Mutations in a minibinder against a DUF5659 domain-containing protein

The target was a DUF5659 domain-containing protein from the Patescibacteria group.

Target sequence: MKNEIQAHEGFYGTSDLALAAVISLSSPILIVDKRNPRRAEFYFRQDADLDRLVDEYWKGQLKVEPQQYFNQLRIVKARLYGEE

Starting binder sequence: SIFDELAREFRAAIVSPDAKGRFKALYKLVRDFLRASDSLDAHRRLRKLIRKLINEAADQGASEAVFRGFLDILKLVYSTLSKRFGWSPADDQ

The two are predicted to dock like this:
Amino acid sequence: MKNEIQAHEGFYGTSDLALAAVISLSSPILIVDKRNPRRAEFYFRQDADLDRLVDEYWKGQLKVEPQQYFNQLRIVKARLYGEE
Amino acid sequence: SIFDELAREFRAAIVSPDAKGRFKALYKLVRDFLRASDSLDAHRRLRKLIRKLINEAADQGASEAVFRGFLDILKLVYSTLSKRFGWSPADDQ
Repeated sequence: MKNEIQAHEGFYGTSDLALAAVISLSSPILIVDKRNPRRAEFYFRQDADLDRLVDEYWKGQLKVEPQQYFNQLRIVKARLYGEE
Repeated sequence: SIFDELAREFRAAIVSPDAKGRFKALYKLVRDFLRASDSLDAHRRLRKLIRKLINEAADQGASEAVFRGFLDILKLVYSTLSKRFGWSPADDQ
């Protein structure tokens, strides 16, 4: 509901950095869309595993290894701010 | 078939050094196909083909330009299905 980016067939998009970091632990970031400078969007391949992970995330039931998550969040932020 | 030809064109675009240009041409080709066909089943088959090709592109580590091109084409196909047939993604889930 709060995703703000409607999934288009085959893609899932989000502007939530924590969610993008969690998804990117198991799936590559396909698109980093910075056309809206106030709201970057990260797109992933949509499949049943992603749908389950996103559902668990919003329910507050998703568990991740903290060091892996922190490192992945750093990578996501680098993709956002490191445009070179 | 037309779907086999489309698949060949998409697969060539996925590996092309000019993915952006190739996907602009593919957008027009898909648009023309959608305009020429009044078959819901043909539109559904095109959508399924595109989803398969996105998965192939992801497995091959295709460039961001390829996925941006697919996203634009999916938006076109989805809009056409919705406007012409009242279709939503839930109908094929």

All structures were computed, and each effect came from comparing predicted interfaces rather than from measurement.

The first mutant combined R47I and P89K, and its predicted effect was neutral. Binder Arg47 gave up a salt bridge with target Glu9, while the new Lys89, in a loop, reached target His8. The changes may have offset each other, or both may have mattered little. The starting design remained the current lead.

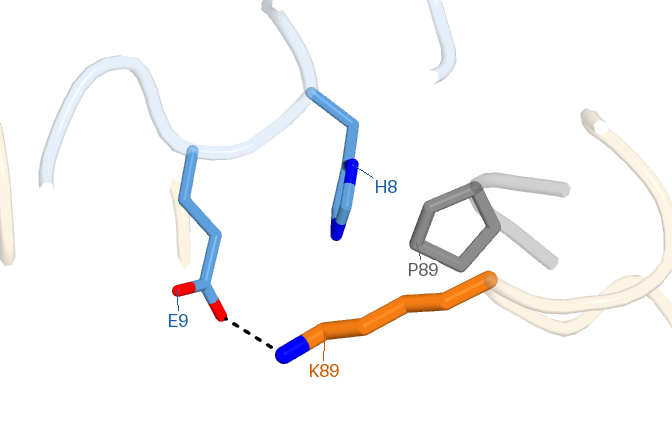
P89K near target His8 and Glu9, with the old binder overlaid on the new pose, the old side chain gray, the new one orange and target residues blue. Here and below, any dashes link polar atoms that lie close in one sampled model; the text follows the consensus of the predictions, so the two can differ.

D59E with L71N had a strongly negative predicted effect, and the binder could no longer be placed reliably. Its Asp59, in helix 3, had paired with target Arg45, and Leu71, in helix 4, had nestled among target His8, Phe11, Ile31 and Tyr43. Glutamate preserved the charge, so putting polar asparagine in a largely hydrophobic site seemed the likelier cause.

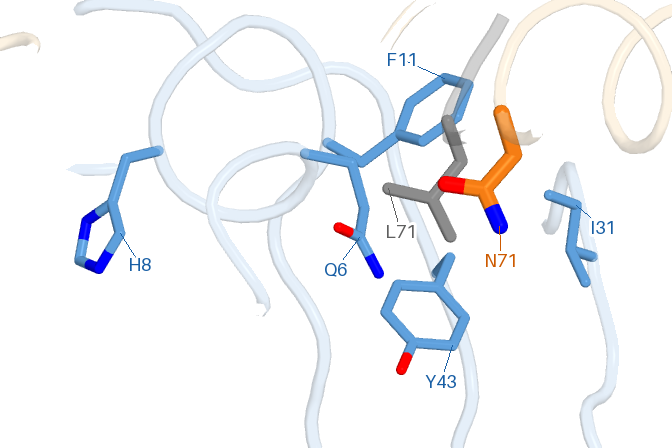
L71N with target Gln6, His8, Phe11, Ile31 and Tyr43.

For E64V with R68M, the predicted effect was negative and the binding mode uncertain. Both original helix 4 residues had rested on target Ile31 and hydrogen-bonded to the backbone of target Val32, and Glu64 had also formed a salt bridge with target Arg79. Nonpolar side chains could not reproduce those bonds.

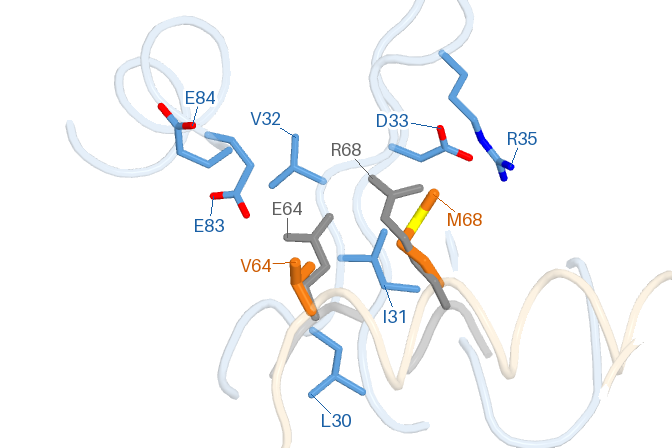
R68M and E64V near target Ile31, Val32, Asp33 and Arg35.

Pairing E64N with L71I gave a strongly negative predicted effect, with no dependable model of the complex. Asparagine lacked the charge that had drawn binder Glu64 to target Arg79. Isoleucine was still hydrophobic, but its branch near the backbone may have fitted the leucine site poorly.

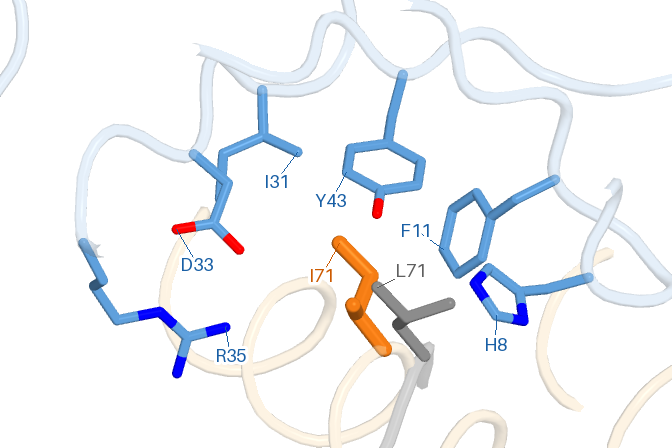
L71I with target His8, Phe11, Ile31 and Tyr43.

The predicted effect of R47I with L71E was also strongly negative, and the binder's position was unresolved. Because R47I had been tolerated alongside P89K, suspicion fell on L71E, which would bury a charge against target Phe11 and Ile31.

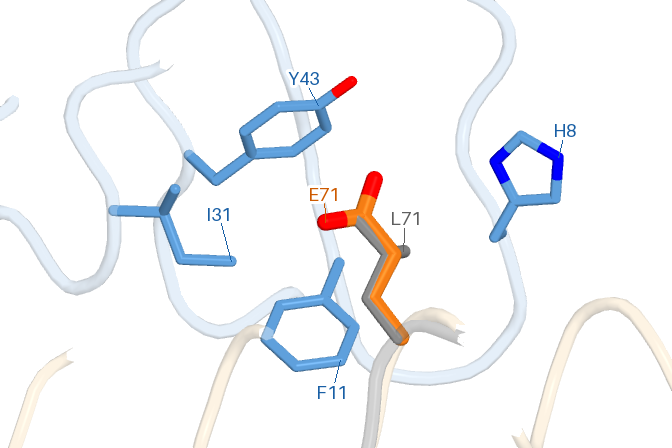
L71E overlaid on the earlier pose, with target His8, Phe11, Ile31 and Tyr43.

E64R and L71K together produced a strongly negative predicted effect and no credible arrangement of the chains. One mutation put a positive charge opposite target Arg79, and the other put one in the hydrophobic site of binder Leu71. Either could have been responsible.

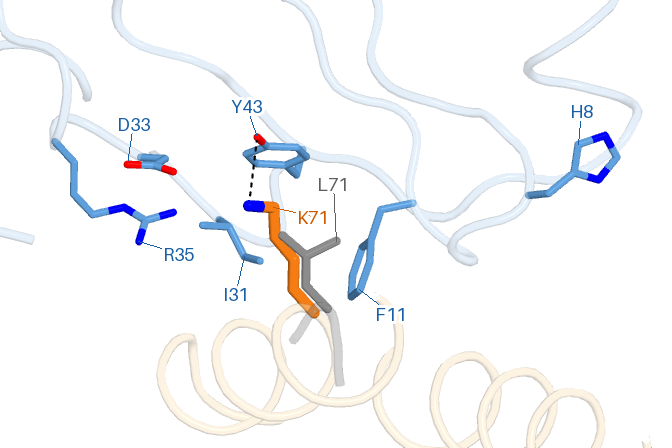
L71K with target His8, Phe11, Ile31 and Tyr43.

R47H with A58D was neutral in its predicted effect. The binder again lost its bridge from position 47 to target Glu9. Its new Asp58 paired with target Arg45, but neighboring Asp59 stopped doing so, apparently trading one bridge for another. Further bridges, from binder Arg68 and Asp72 to target Asp33 and Arg35 respectively, brought no net gain.

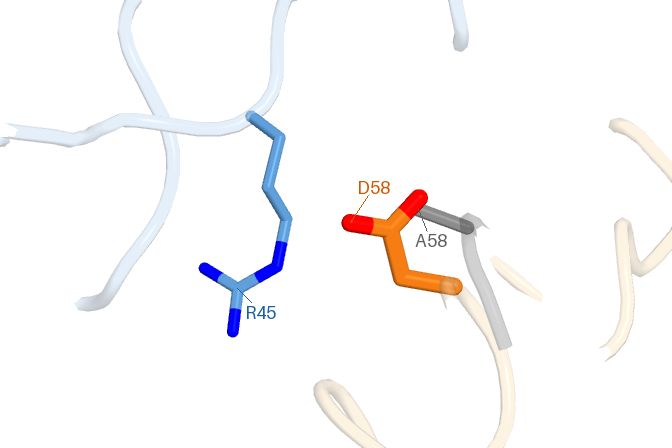
A58D beside target Arg45.

I54L with L71F had a negative predicted effect. Binder Leu54, in helix 3, kept contact with target Phe11, but Phe71 lost target Ile31 and Tyr43 and touched Ala7 instead. The salt bridges from binder Arg47 and Arg51 to target Glu9 also disappeared. The bulkier ring may have displaced the binder.

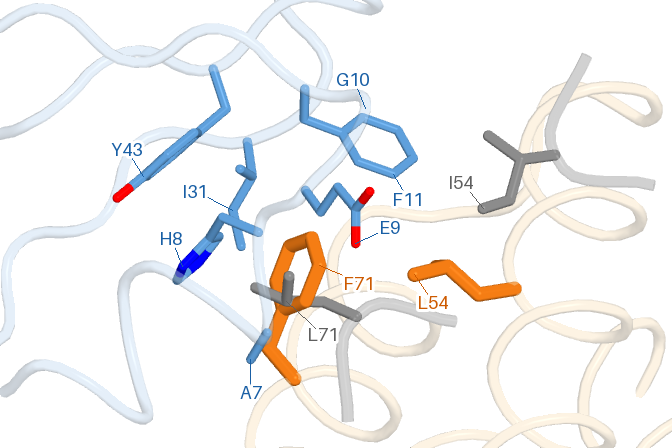
L71F and I54L near target Ala7, His8, Phe11, Ile31 and Tyr43.

A negative predicted effect followed from I54A with W87S, which left the docking uncertain. Binder Ile54 had lain against target Phe11, and alanine offered less surface there. The loop residue Trp87 had made no lasting target contact, although it might have supported the binder's own fold.

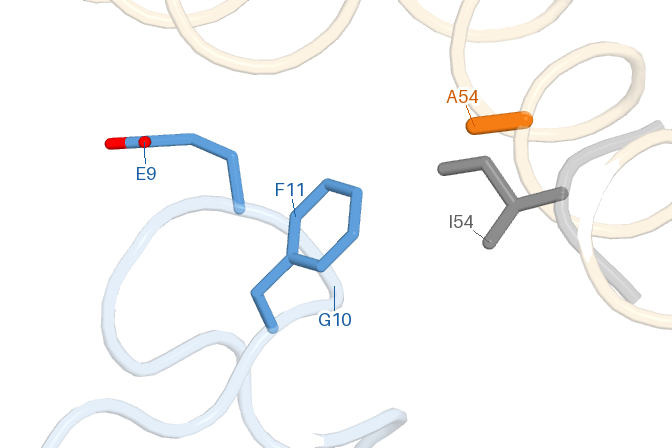
I54A with target Glu9, Gly10 and Phe11.

The predicted effect of A58F with Y78R was positive. Binder Ala58 had touched only target Arg45, whereas Phe58 extended to target Phe11 and Leu30, plausibly filling unused hydrophobic space. Position 78 only grazed the target before and after. Binder Asp72 gained a bridge to target Arg35 and binder Lys75 a hydrogen bond to target Tyr43, while Asp59 lost its bridge. This mutant replaced the starting design as the current lead.

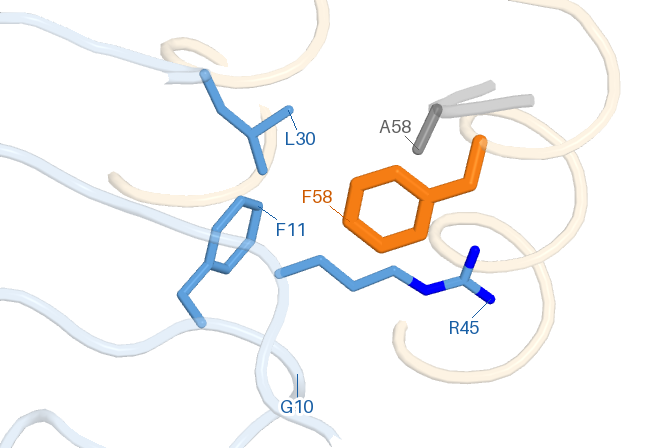
A58F with target Gly10, Phe11, Leu30 and Arg45.

On this background, I54Q with R68F had a strongly negative predicted effect and yielded no trustworthy complex. The mutations removed the hydrophobic contact of binder Ile54 with target Phe11, along with the bonds from binder Arg68 to target Asp33 and the Val32 backbone. Their separate costs could not be distinguished.

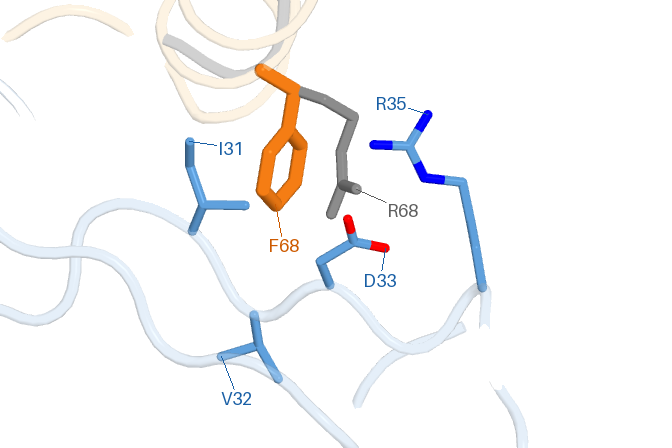
R68F overlaid on the earlier pose, with target Ile31, Val32, Asp33 and Arg35.

F3Y with F67Y gave a strongly positive predicted effect and became the current lead. Binder position 3, in helix 1, stayed clear of the target, and Tyr67, in helix 4, covered target Phe11, Leu30 and Ile31 as phenylalanine had. Elsewhere, binder Arg51 gained a hydrogen bond to the target Glu9 backbone, Phe58 reached target Gly10, and Asp59 recovered its bridge to target Arg45. The binder may have seated better, but the mutated residues' contacts did not explain so large a gain.

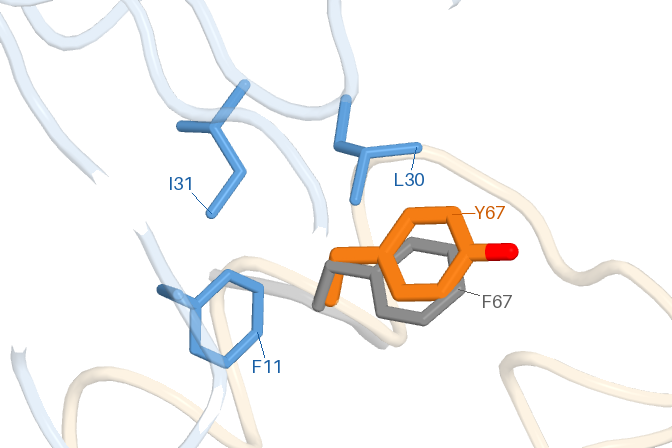
F67Y with target Phe11, Leu30 and Ile31.

For R68Y with F70V, the predicted effect was negative. Binder Tyr68 lay across target Ile31, Asp33 and Arg35, kept the hydrogen bond to Val32, and replaced the Asp33 salt bridge with a hydrogen bond. Position 70 only brushed target Phe11 with either residue. These contacts offered no clear explanation, though the smaller valine may have weakened packing within the binder.

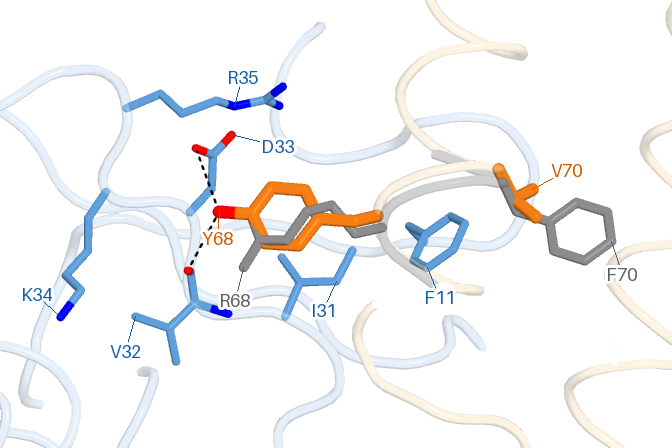
R68Y and F70V near target Phe11, Ile31, Val32, Asp33 and Arg35.

I54Q with R68F, now added to the design carrying Tyr3 and Tyr67, had a positive predicted effect. Binder Gln54 exchanged packing on target Phe11 for a hydrogen bond to the target Glu9 backbone. Phe68 gave up arginine's polar bonds but spread over target Ile31, Asp33 and Arg35, and removed a like charge near Arg35. The reversal suggested that the pair was useful only once the rest of the interface was secure. This mutant became the current lead.

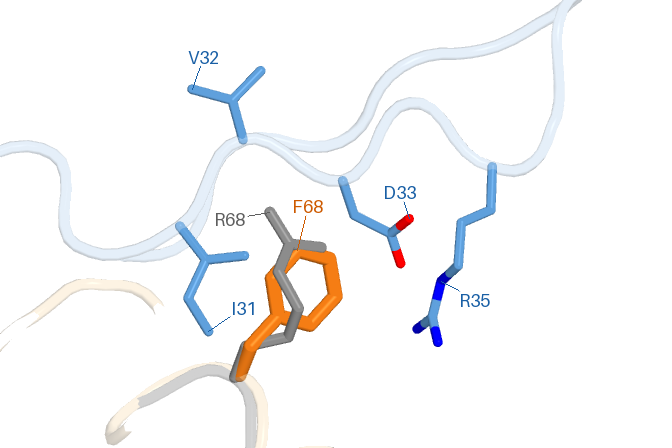
R68F with target Ile31, Val32, Asp33 and Arg35.

The predicted effect was negative for Y67Q with D72M. Binder Gln67 still touched target Phe11, Leu30 and Ile31, but a polar amide probably suited that surface less well than a ring. Met72 stayed against target Arg35 without the salt bridge, and the positive charge of binder Lys75 now lay close to that arginine.

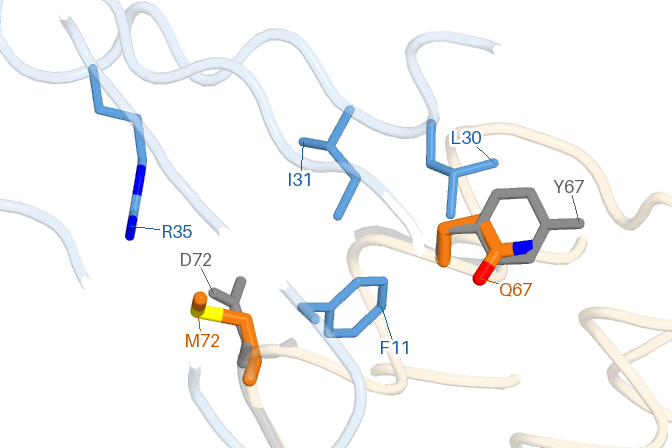
Y67Q and D72M with target Phe11, Leu30, Ile31 and Arg35.

Q54Y with E64W had a strongly negative predicted effect, leaving the binder without a convincing position. Large rings replaced binder Gln54, which had bonded to the target Glu9 backbone, and Glu64, which had engaged target Val32 and Arg79. The result resembled those of earlier mutants lacking Glu64, although Tyr54 could have contributed.

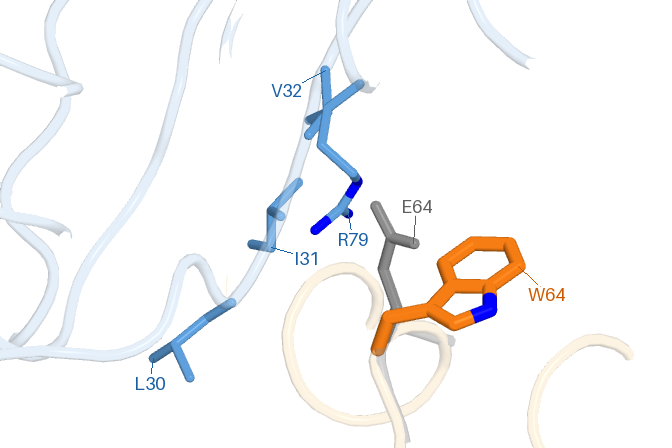
E64W overlaid on the earlier pose, with target Leu30, Ile31, Val32 and Arg79.

F68R with R78H left the prediction essentially unchanged. Binder Arg68 regained its hydrogen bond to target Val32, but lost the ring's packing and again approached target Arg35. In the current lead, binder Arg78 had formed a salt bridge with target Glu9; His78 made a hydrogen bond instead and also touched target His8. Gains and losses seemed to balance, and the mutant was not kept.

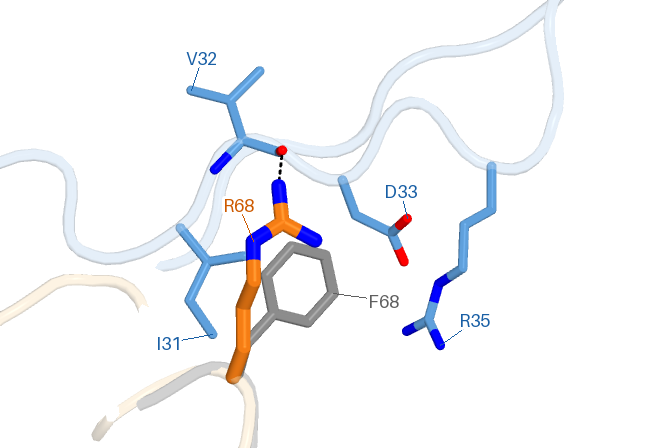
F68R with target Ile31, Val32, Asp33 and Arg35.

With L71R and L74R, the predicted effect was strongly negative and no reliable complex emerged. Binder Leu71 had contacted target Phe11, Ile31 and Tyr43, and Leu74 had rested against target Glu9. Although Arg74 might have paired with that glutamate, a long charged side chain at 71 was probably hard to accommodate.

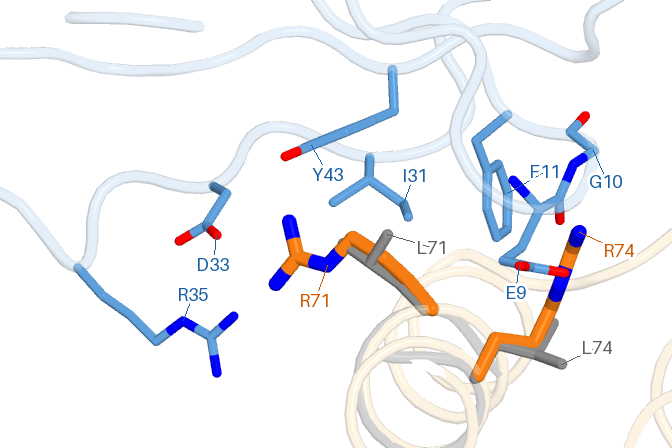
L71R and L74R overlaid on the earlier pose, with target Glu9, Phe11, Ile31 and Tyr43.

Q54F with R78H had a neutral predicted effect. Binder Phe54 traded the backbone hydrogen bond for contact with target Gly10, Phe11, Leu30 and Arg45, while His78 again hydrogen-bonded to target Glu9. Binder Phe58 and Tyr67 both lost touch with Phe11, suggesting that the new ring merely took over surface already covered. The mutant was not kept.

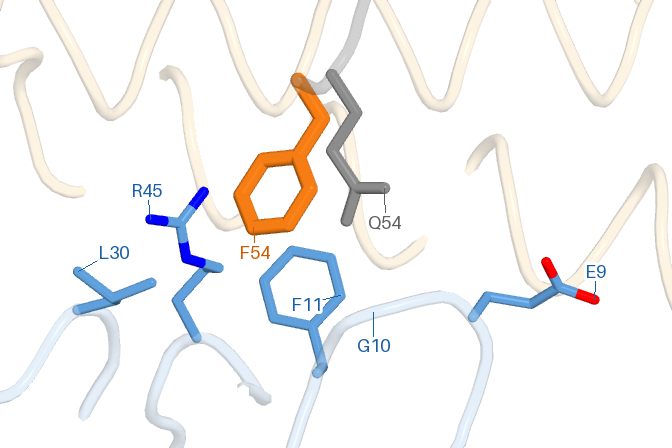
Q54F with target Glu9, Gly10, Phe11, Leu30 and Arg45.

The best design overall carried F3Y, I54Q, A58F, F67Y, R68F and Y78R. Its interface was confidently modelled, and the predicted effect relative to the start was strongly positive.

Final binder sequence: SIYDELAREFRAAIVSPDAKGRFKALYKLVRDFLRASDSLDAHRRLRKLIRKLQNEAFDQGASEAVYFGFLDILKLVRSTLSKRFGWSPADDQ

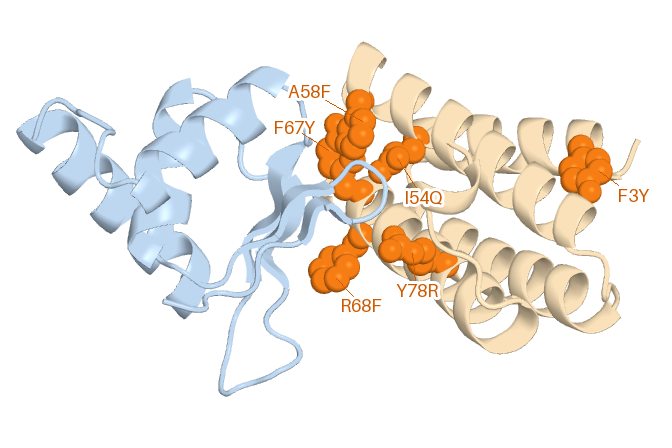
The final complex, with the target pale blue, the binder pale orange and side chains that differ from the start as orange spheres.

The predictions favored a binder whose helices 3 and 4 covered the strand surface formed by target Phe11, Leu30, Ile31 and Tyr43, using aromatic residues at 58 and 67 and leucine at 71. Around this patch they favored complementary charges: binder Glu64 toward target Arg79, Asp59 toward Arg45, Asp72 toward Arg35, and Arg51 toward Glu9. Binder positions 47 and 78, also near Glu9, were more tolerant. In the improved background, position 54 accepted glutamine or phenylalanine, and position 68 phenylalanine or arginine.

The predictions most consistently disfavored replacing binder Glu64 or Leu71, especially with a polar or charged residue at 71. Extra contacts that only displaced existing ones brought no predicted gain. Because mutations were always made in pairs, and one pair reversed its effect between backgrounds, these preferences for individual positions remained inferences.